Client: The target is an ABM domain-containing protein from the Asgard group: MDSCKKDNSFVVMLKWDTMEEAHDKIKQKCILIQNVGNLLEKYQFGKTIVSYYRTGKLLLTEVDHIESILSKLFS

The starting nanobody is: QVKLEESGGGLVQAGGSLRLSCAASERSVSRYPMAWFRQAPGAEREFVAVISWDGDSTYYADSVKGRFTISRDNAKVTVYLQMNNLKREDTAVYFCAVPKGLRGSLDPGSYAYWGQGTQVTVSS

Computed backbone of the complex, before any changes:
């Protein structure tokens, strides 16, 4: 996974062969708060906003500790 | 085949508190998110709060944030809504709901199973 920090924000690029599993874990652990067509789902996970793009991009905003958030989402 | 039964509604004075409960008939519900919605007379069903299956994620409507707390007890397969500092605007029938899939959301259309509802009336 690739990430780039900006204003407590991280971009994670999912590999196509793990996208379905990652999506399922996000759906189970998070609350869907906005759905923008078939391109973008925004989720709440604690104080963190997880934006799931259909292209396999994740944008995480309001992140305190990226490794902790990724571990909770994906372990 | 999932049945949801709300309880704990009633008449309360403004500024008071109530705690709603919703028990599910099936153990499997403990692996799903659960939500509360409400409906005042003449209004559309309104999202109140939702909690993830493990209790780690919650989300609240702006109108209740800071006053209401959603929680769950998976041993009892029960979701709760603690309602504090109640206002006349909180008067409604409150419904417990479980979604079609594993994803919690704010949209009532995402929910497959609904309770019969419990009346909350806030007097001044």
């Amino acid at each position: 996974m690739d990430s780039c920090k900006k204003d407590n924000s991280f971009v994670v690029m999912l590999k196509w062969d793990t996208m379905e599993e990652a999506h399922d874990k996000i759906k189970q652990k998070c609350i869907l708060i906005q759905n923008v067509g078939n391109l973008l789902e925004k989720y709440q996970f604690g104080k963190t906003i997880v934006s799931y793009y259909r292209t396999g991009k994740l944008l995480l905003t309001e992140v305190d500790h990226i490794e902790s958030i990724l571990s909770k989402l994906f372990s | 085949q999932v049945k949801l039964e709300e309880s704990g509604g009633g008449l309360v004075q403004a500024g008071g508190s109530l705690r709603l409960s919703c028990a599910a008939s099936e153990r499997s519900v403990s692996r799903y998110p659960m939500a509360w919605f409400r409906q005042a007379p003449g209004a559309e069903r309104e999202f109140v709060a939702v909690i993830s299956w493990d209790g780690d994620s919650t989300y609240y409507a702006d109108s209740v944030k800071g006053r209401f707390t959603i929680s769950r007890d998976n041993a009892k397969v029960t979701v709760y809504l603690q309602m504090n500092n109640l206002k006349r605007e909180d008067t409604a029938v409150y419904f417990c709901a479980v979604p079609k899939g594993l994803r919690g959301s704010l949209d009532p259309g995402s929910y497959a199973y609904w309770g019969q509802g419990t009346q909350v009336t806030v007097s001044s």

Consultant: Every structure and outcome here reflects a model's prediction, and none comes from the lab.

Client: Numbering the nanobody sequentially, what do V50D, R103Q and L106F do?

Consultant: Val50 in CDR2 rests on the target's Ile31. In CDR3, Leu106 meets target Ile33, while Arg103 touches Lys27, Leu32 and Tyr43 and forms a salt bridge with Glu41. Predicted binding is much weaker, with no reliable pose. A charge beside Ile31 is one plausible cause.

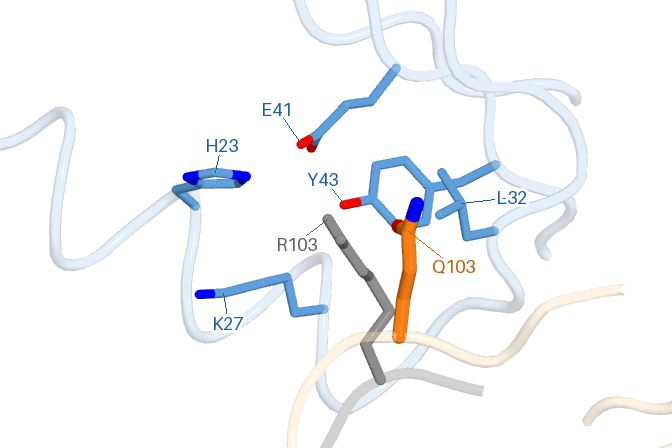
R103Q overlaid on the parent's pose, old side chain gray and new orange, with target Lys27, Leu32, Glu41 and Tyr43 in blue. In every panel, a dashed line is a polar contact in that particular model; only those that persist from model to model count as bonds in the text.

Client: What about W53S?

Consultant: Trp53 in CDR2 lies against the target's Gln28. The modelled interaction gets weaker and the pose becomes uncertain. In this setting, serine probably cannot replace the ring's broad contact.

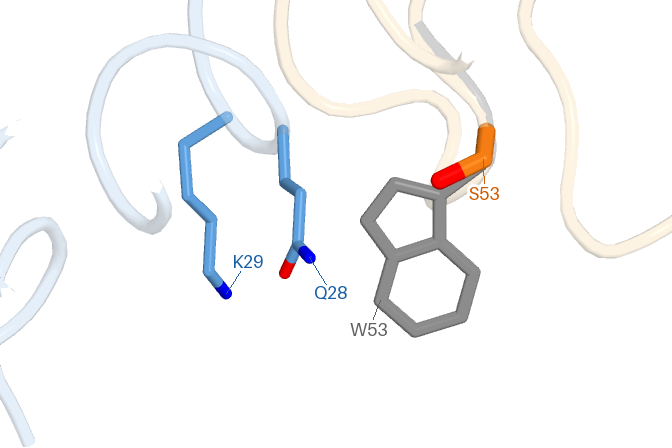
W53S with target Gln28 and Lys29.

Client: And V50G, S57D and L106V?

Consultant: All three original residues touch the target's Ile31 or Ile33, and Ser57 also hydrogen-bonds to its Lys29 backbone. This variant is predicted to bind far worse, without a dependable placement. Two shortened side chains may leave those isoleucines poorly covered.

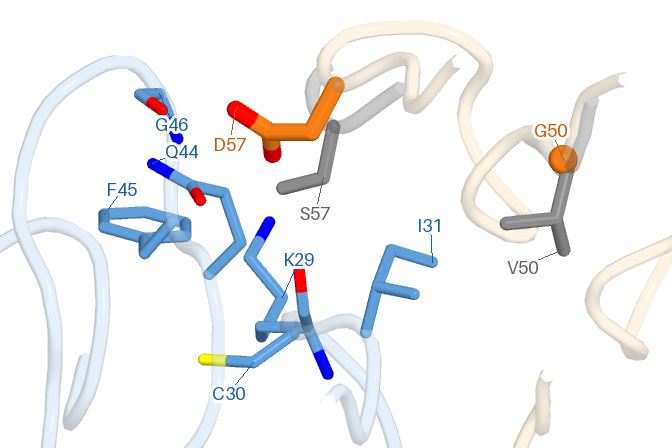
S57D and V50G on the parent's pose, near target Lys29, Ile31 and Gly46.

Client: How do S52T, D54G and Y59D fare?

Consultant: Ser52 grazes target residues 28, 29 and 31, Asp54 pairs with the target's Lys29, and Tyr59 spans its Ile31, Ile33 and Gln44. The combination is expected to hurt badly. No clear pose emerges, perhaps because a salt bridge and an aromatic cover disappear together.

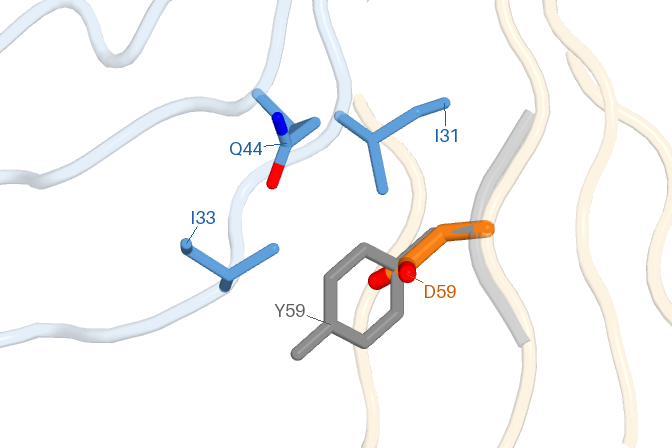
Y59D on the parent's pose, with target Ile31, Ile33 and Gln44.

Client: What happens with L102Y?

Consultant: Leu102 in CDR3 only brushes the target's Lys27 and Gln28. Predicted binding is stronger, so this variant becomes the parent sequence. Tyrosine makes the same faint contacts, which leaves the gain unexplained.

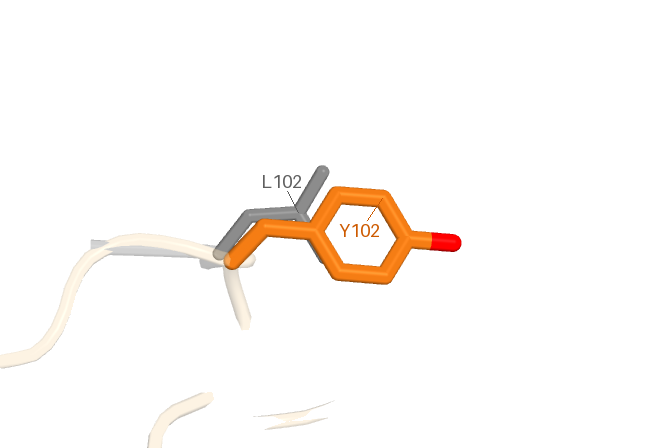
L102Y, with no target residue close enough to draw.

Client: What about S52N, S57N and T58G?

Consultant: Ser52 and Ser57 sit by the target's Lys29 and Ile31, and Thr58 skims its Ile31 and Gln44. The modelled interaction gets much weaker, with no trustworthy pose. Glycine might loosen this stretch of CDR2, though its effect is not isolated.

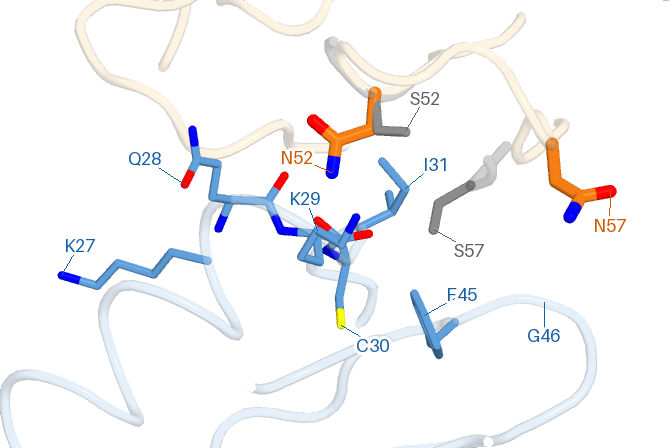
S57N and S52N on the parent's pose, near target Lys29, Ile31 and Gly46.

Client: And V50I alone?

Consultant: It adds one carbon to the valine touching the target's Ile31. The substitution is predicted to be strongly deleterious. Ile50 keeps that contact, but Asp54 loses its salt bridge to target Lys29, and Ser57 trades its bond to the Lys29 backbone for one to Gly46. The extra bulk seems to displace CDR2.

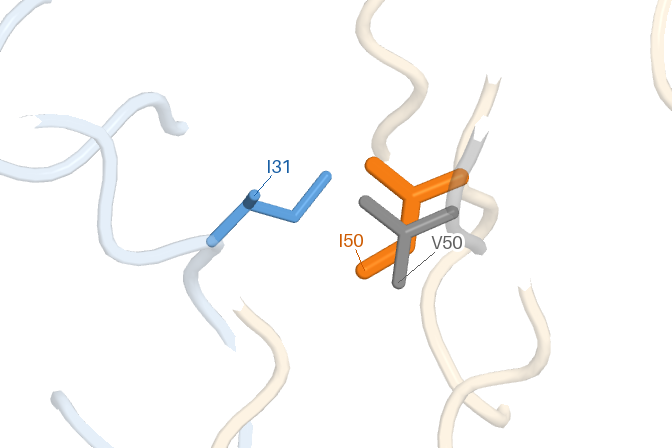
V50I with target Ile31.

Client: How about K100R, R103V and S105T in CDR3?

Consultant: Lys100 has no consistent target contact, Arg103 bonds to the target's Glu41 and Tyr43, and Ser105 lies on its Leu32. The variant is predicted to bind better and becomes the parent sequence. Arg100 still makes no steady contact, Thr105 stays on Leu32, and Val103 keeps only target Lys27. The Glu41 salt bridge is apparently dispensable. Branched side chains might steady the loop, but no single substitution can be credited.

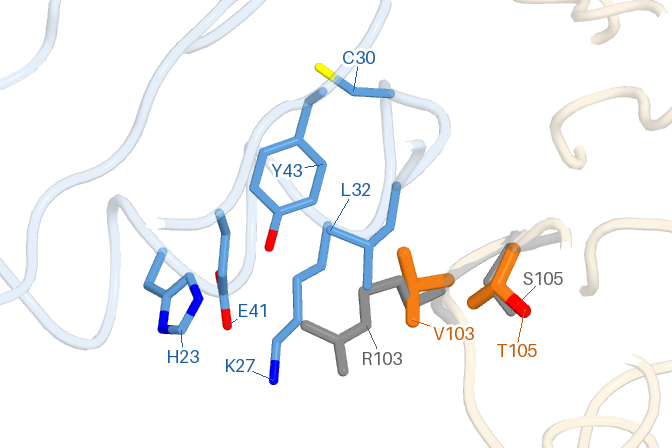
R103V and S105T with target Lys27, Leu32, Glu41 and Tyr43.

Client: What do Y59R, G104Y and L106I do?

Consultant: Tyr59 and Leu106 both cover the target's Ile33, and Gly104 makes a backbone-to-backbone hydrogen bond with its Leu32. Predicted binding is far weaker, and the placement is unresolved. Such a close backbone approach may leave no room for a ring at 104.

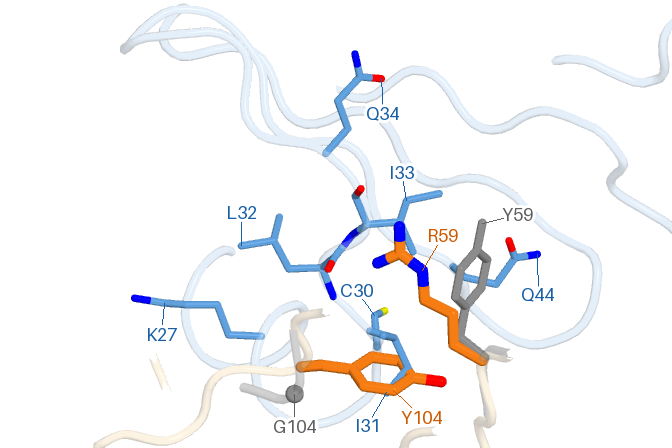
G104Y and Y59R on the parent's pose, with target Ile31, Leu32, Ile33 and Gln44.

Client: Suppose three residues revert, through Y102L, V103R and T105S?

Consultant: Tyr102 and Val103 sit by the target's Lys27, and Thr105 on its Leu32. The reversal is expected to hurt. Arg103 regains its old contacts, including target Glu41 and Tyr43, so more contacts need not mean a better prediction. Arg100 remains, which suggests it cannot supply the earlier gains alone.

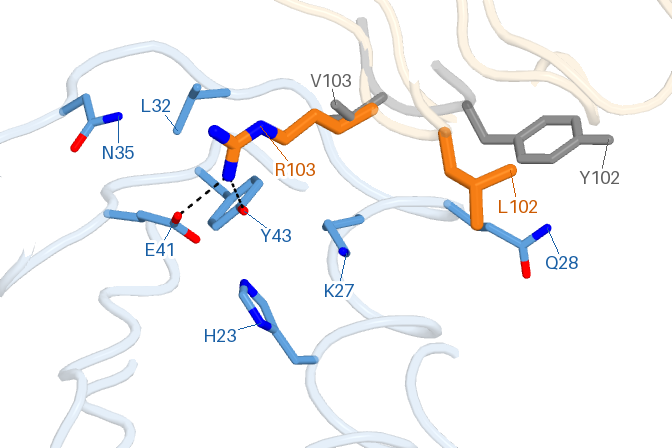
V103R and Y102L with target Lys27, Gln28, Glu41 and Tyr43.

Client: And V50Y, I51F and Y59N?

Consultant: Val50 and Tyr59 press on the target's Ile31, which Ile51 hardly reaches. The modelled interaction gets far weaker, leaving no credible pose. Since even isoleucine is poorly tolerated at 50, tyrosine probably crowds the site.

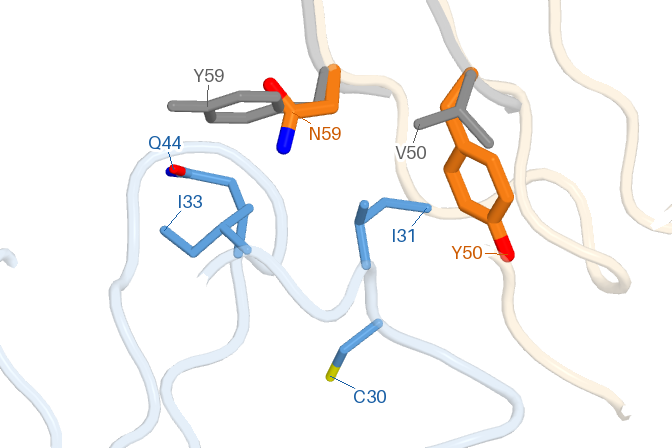
Y59N and V50Y on the parent's pose, with target Ile31, Ile33 and Gln44.

Client: What about S52D, W53L and L106Q?

Consultant: Ser52 lies near the target's Lys29, Trp53 on its Gln28, and Leu106 on its Ile33. Together the substitutions are predicted to be highly deleterious, and the pose is uncertain. Polar glutamine may be a poor partner for Ile33.

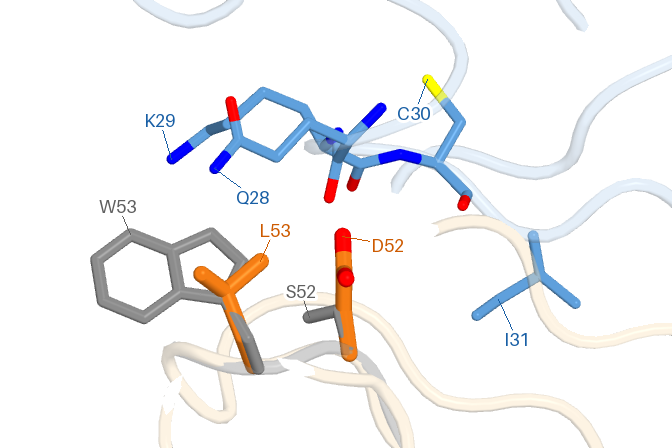
S52D and W53L on the parent's pose, with target Gln28, Lys29 and Ile31.

Client: How do S52N, W53S and S57Q fare?

Consultant: Ser52 makes only glancing contacts, Trp53 leans on the target's Gln28, and Ser57 holds its Lys29 backbone and touches Ile31. The modelled interaction gets stronger, making this the parent sequence. Asn52 takes over the Lys29 backbone bond, while the longer Gln57 touches target Ile31 and Phe45 and bonds to the Gly46 backbone. Ser53 hardly meets Gln28. W53S alone is predicted to hurt, as is S52N with S57N and T58G, so their effects appear to depend on their neighbors.

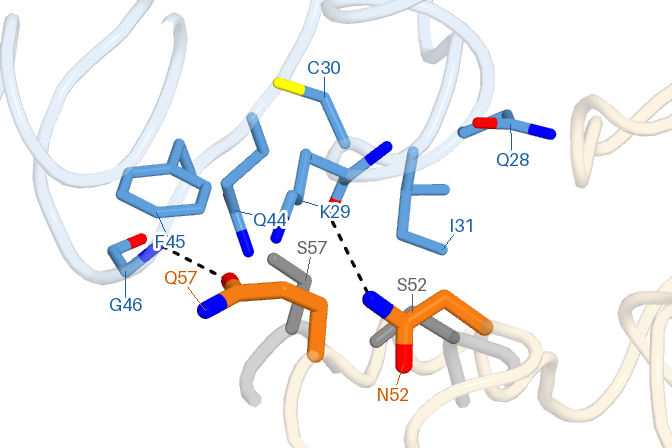
S57Q and S52N with target Lys29, Ile31, Phe45 and Gly46.

Client: What happens with N52S, Q57N and L106P?

Consultant: Asn52 and Gln57 make those two bonds to the target's backbone, and Leu106 covers its Ile33. This variant is predicted to bind much worse. Ser52 loses its bond, although Asn57 bonds to both target Lys29 and Gly46 and keeps Phe45. Asn57 no longer rests on Ile31, and Pro106 scarcely reaches Ile33. That lost nonpolar contact may outweigh a new one between Val103 and target Leu32.

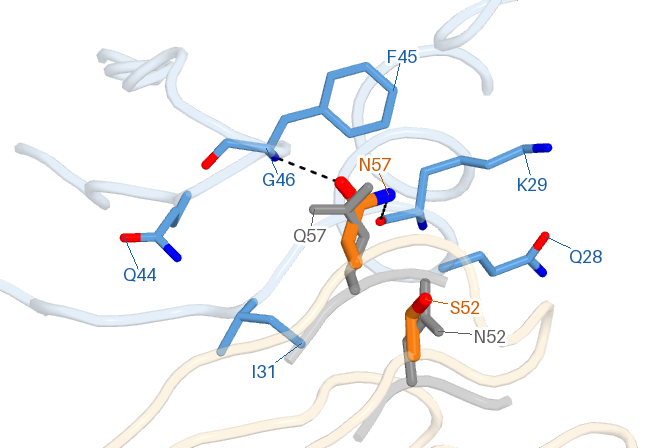
Q57N and N52S with target Lys29, Ile31, Phe45 and Gly46.

Client: And Y102S, G104V and L106F?

Consultant: Tyr102 skims the target's Lys27 and Gln28, Gly104 bonds to its Leu32, and Leu106 meets its Ile33. Predicted binding is much weaker, with no convincing pose. Valine at 104 could obstruct the backbone pairing.

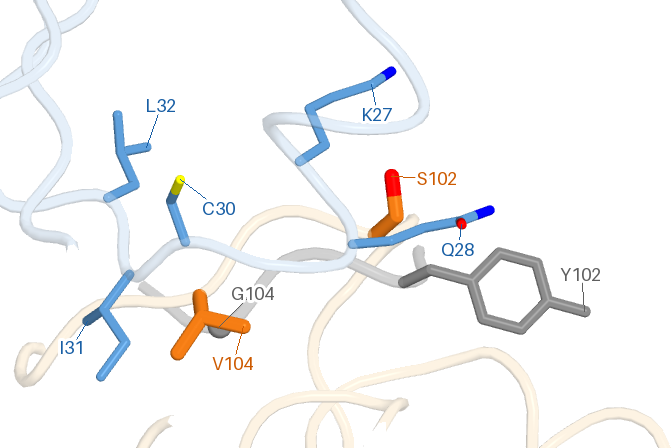
G104V and Y102S with target Lys27, Gln28 and Leu32.

Client: What about V50S, T58Q and G104L?

Consultant: Val50 contacts the target's Ile31, Thr58 grazes it, and Gly104 pairs with its Leu32. These are expected to hurt severely, and no reliable pose results. Serine offers Ile31 less nonpolar surface, and leucine may crowd the backbone bond.

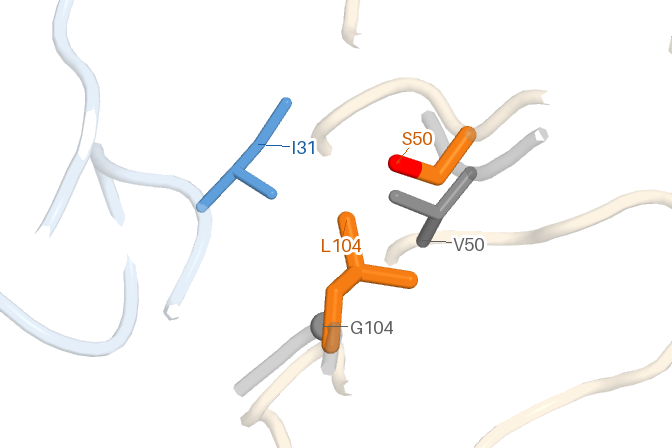
G104L and V50S with target Ile31.

Client: How about I51P, Y102M and L106F?

Consultant: Ile51 and Tyr102 touch the target only lightly, while Leu106 sits on its Ile33. The modelled interaction gets much weaker. Phe106 reaches both target Ile31 and Ile33, and Asn52 and Ser53 gain contacts with Lys29 and Gln28, respectively. However, Gln57 loses target Ile31, Phe45 and Gly46. Either the proline or the larger ring may shift CDR2.

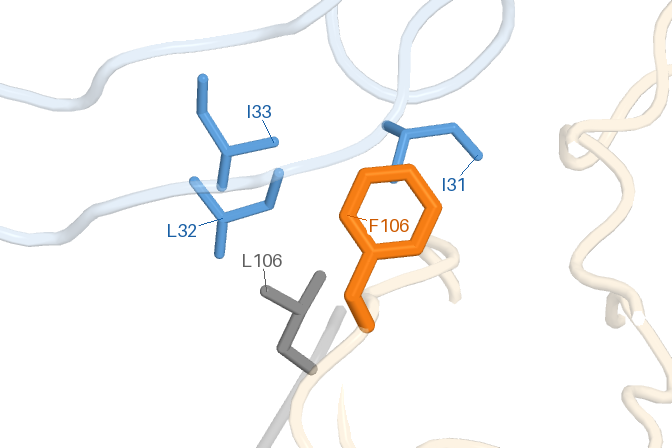
L106F with target Ile31, Leu32 and Ile33.

Client: Which design comes out best overall?

Consultant: The one carrying S52N, W53S, S57Q, K100R, L102Y, R103V and S105T. It is predicted to bind far better than the starting nanobody, with a confidently modelled interface.

Its sequence is: QVKLEESGGGLVQAGGSLRLSCAASERSVSRYPMAWFRQAPGAEREFVAVINSDGDQTYYADSVKGRFTISRDNAKVTVYLQMNNLKREDTAVYFCAVPRGYVGTLDPGSYAYWGQGTQVTVSS

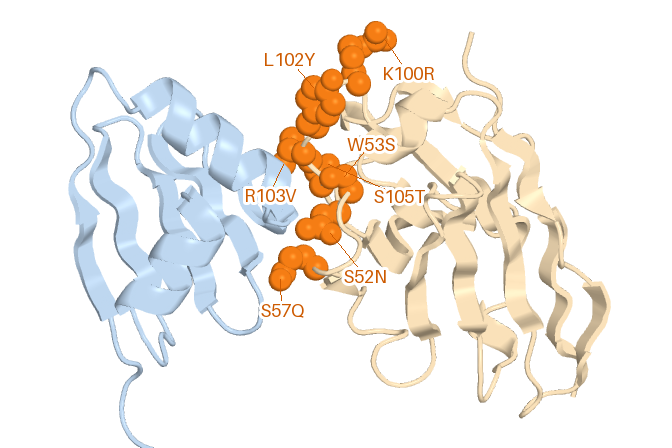
The final complex, target pale blue and binder pale orange, with side chains that differ from the start as orange spheres.

Client: What does this target want from a binder?

Consultant: The predictions favor a close fit over its Ile31, Leu32 and Ile33 strand. On the binder, that means a compact, nonpolar Val50, an aromatic Tyr59 and an aliphatic Leu106 covering the isoleucines, with Gly104 bonding to Leu32's backbone and Thr105 resting against that residue.

Around that core, they favor an acidic Asp54 for the target's Lys29, and the amides Asn52 and Gln57 for the backbone of Lys29 and Gly46, accompanied by Ser53. Val103 against target Lys27 suffices without a salt bridge to Glu41, and Tyr102 is preferred to leucine for reasons the contacts do not reveal.

They disfavor extra bulk at 50, and losing Trp53 without the accompanying CDR2 substitutions. Every variant replacing Tyr59, Gly104 or Leu106 is also predicted to bind far worse, although each carries other substitutions that may share the blame.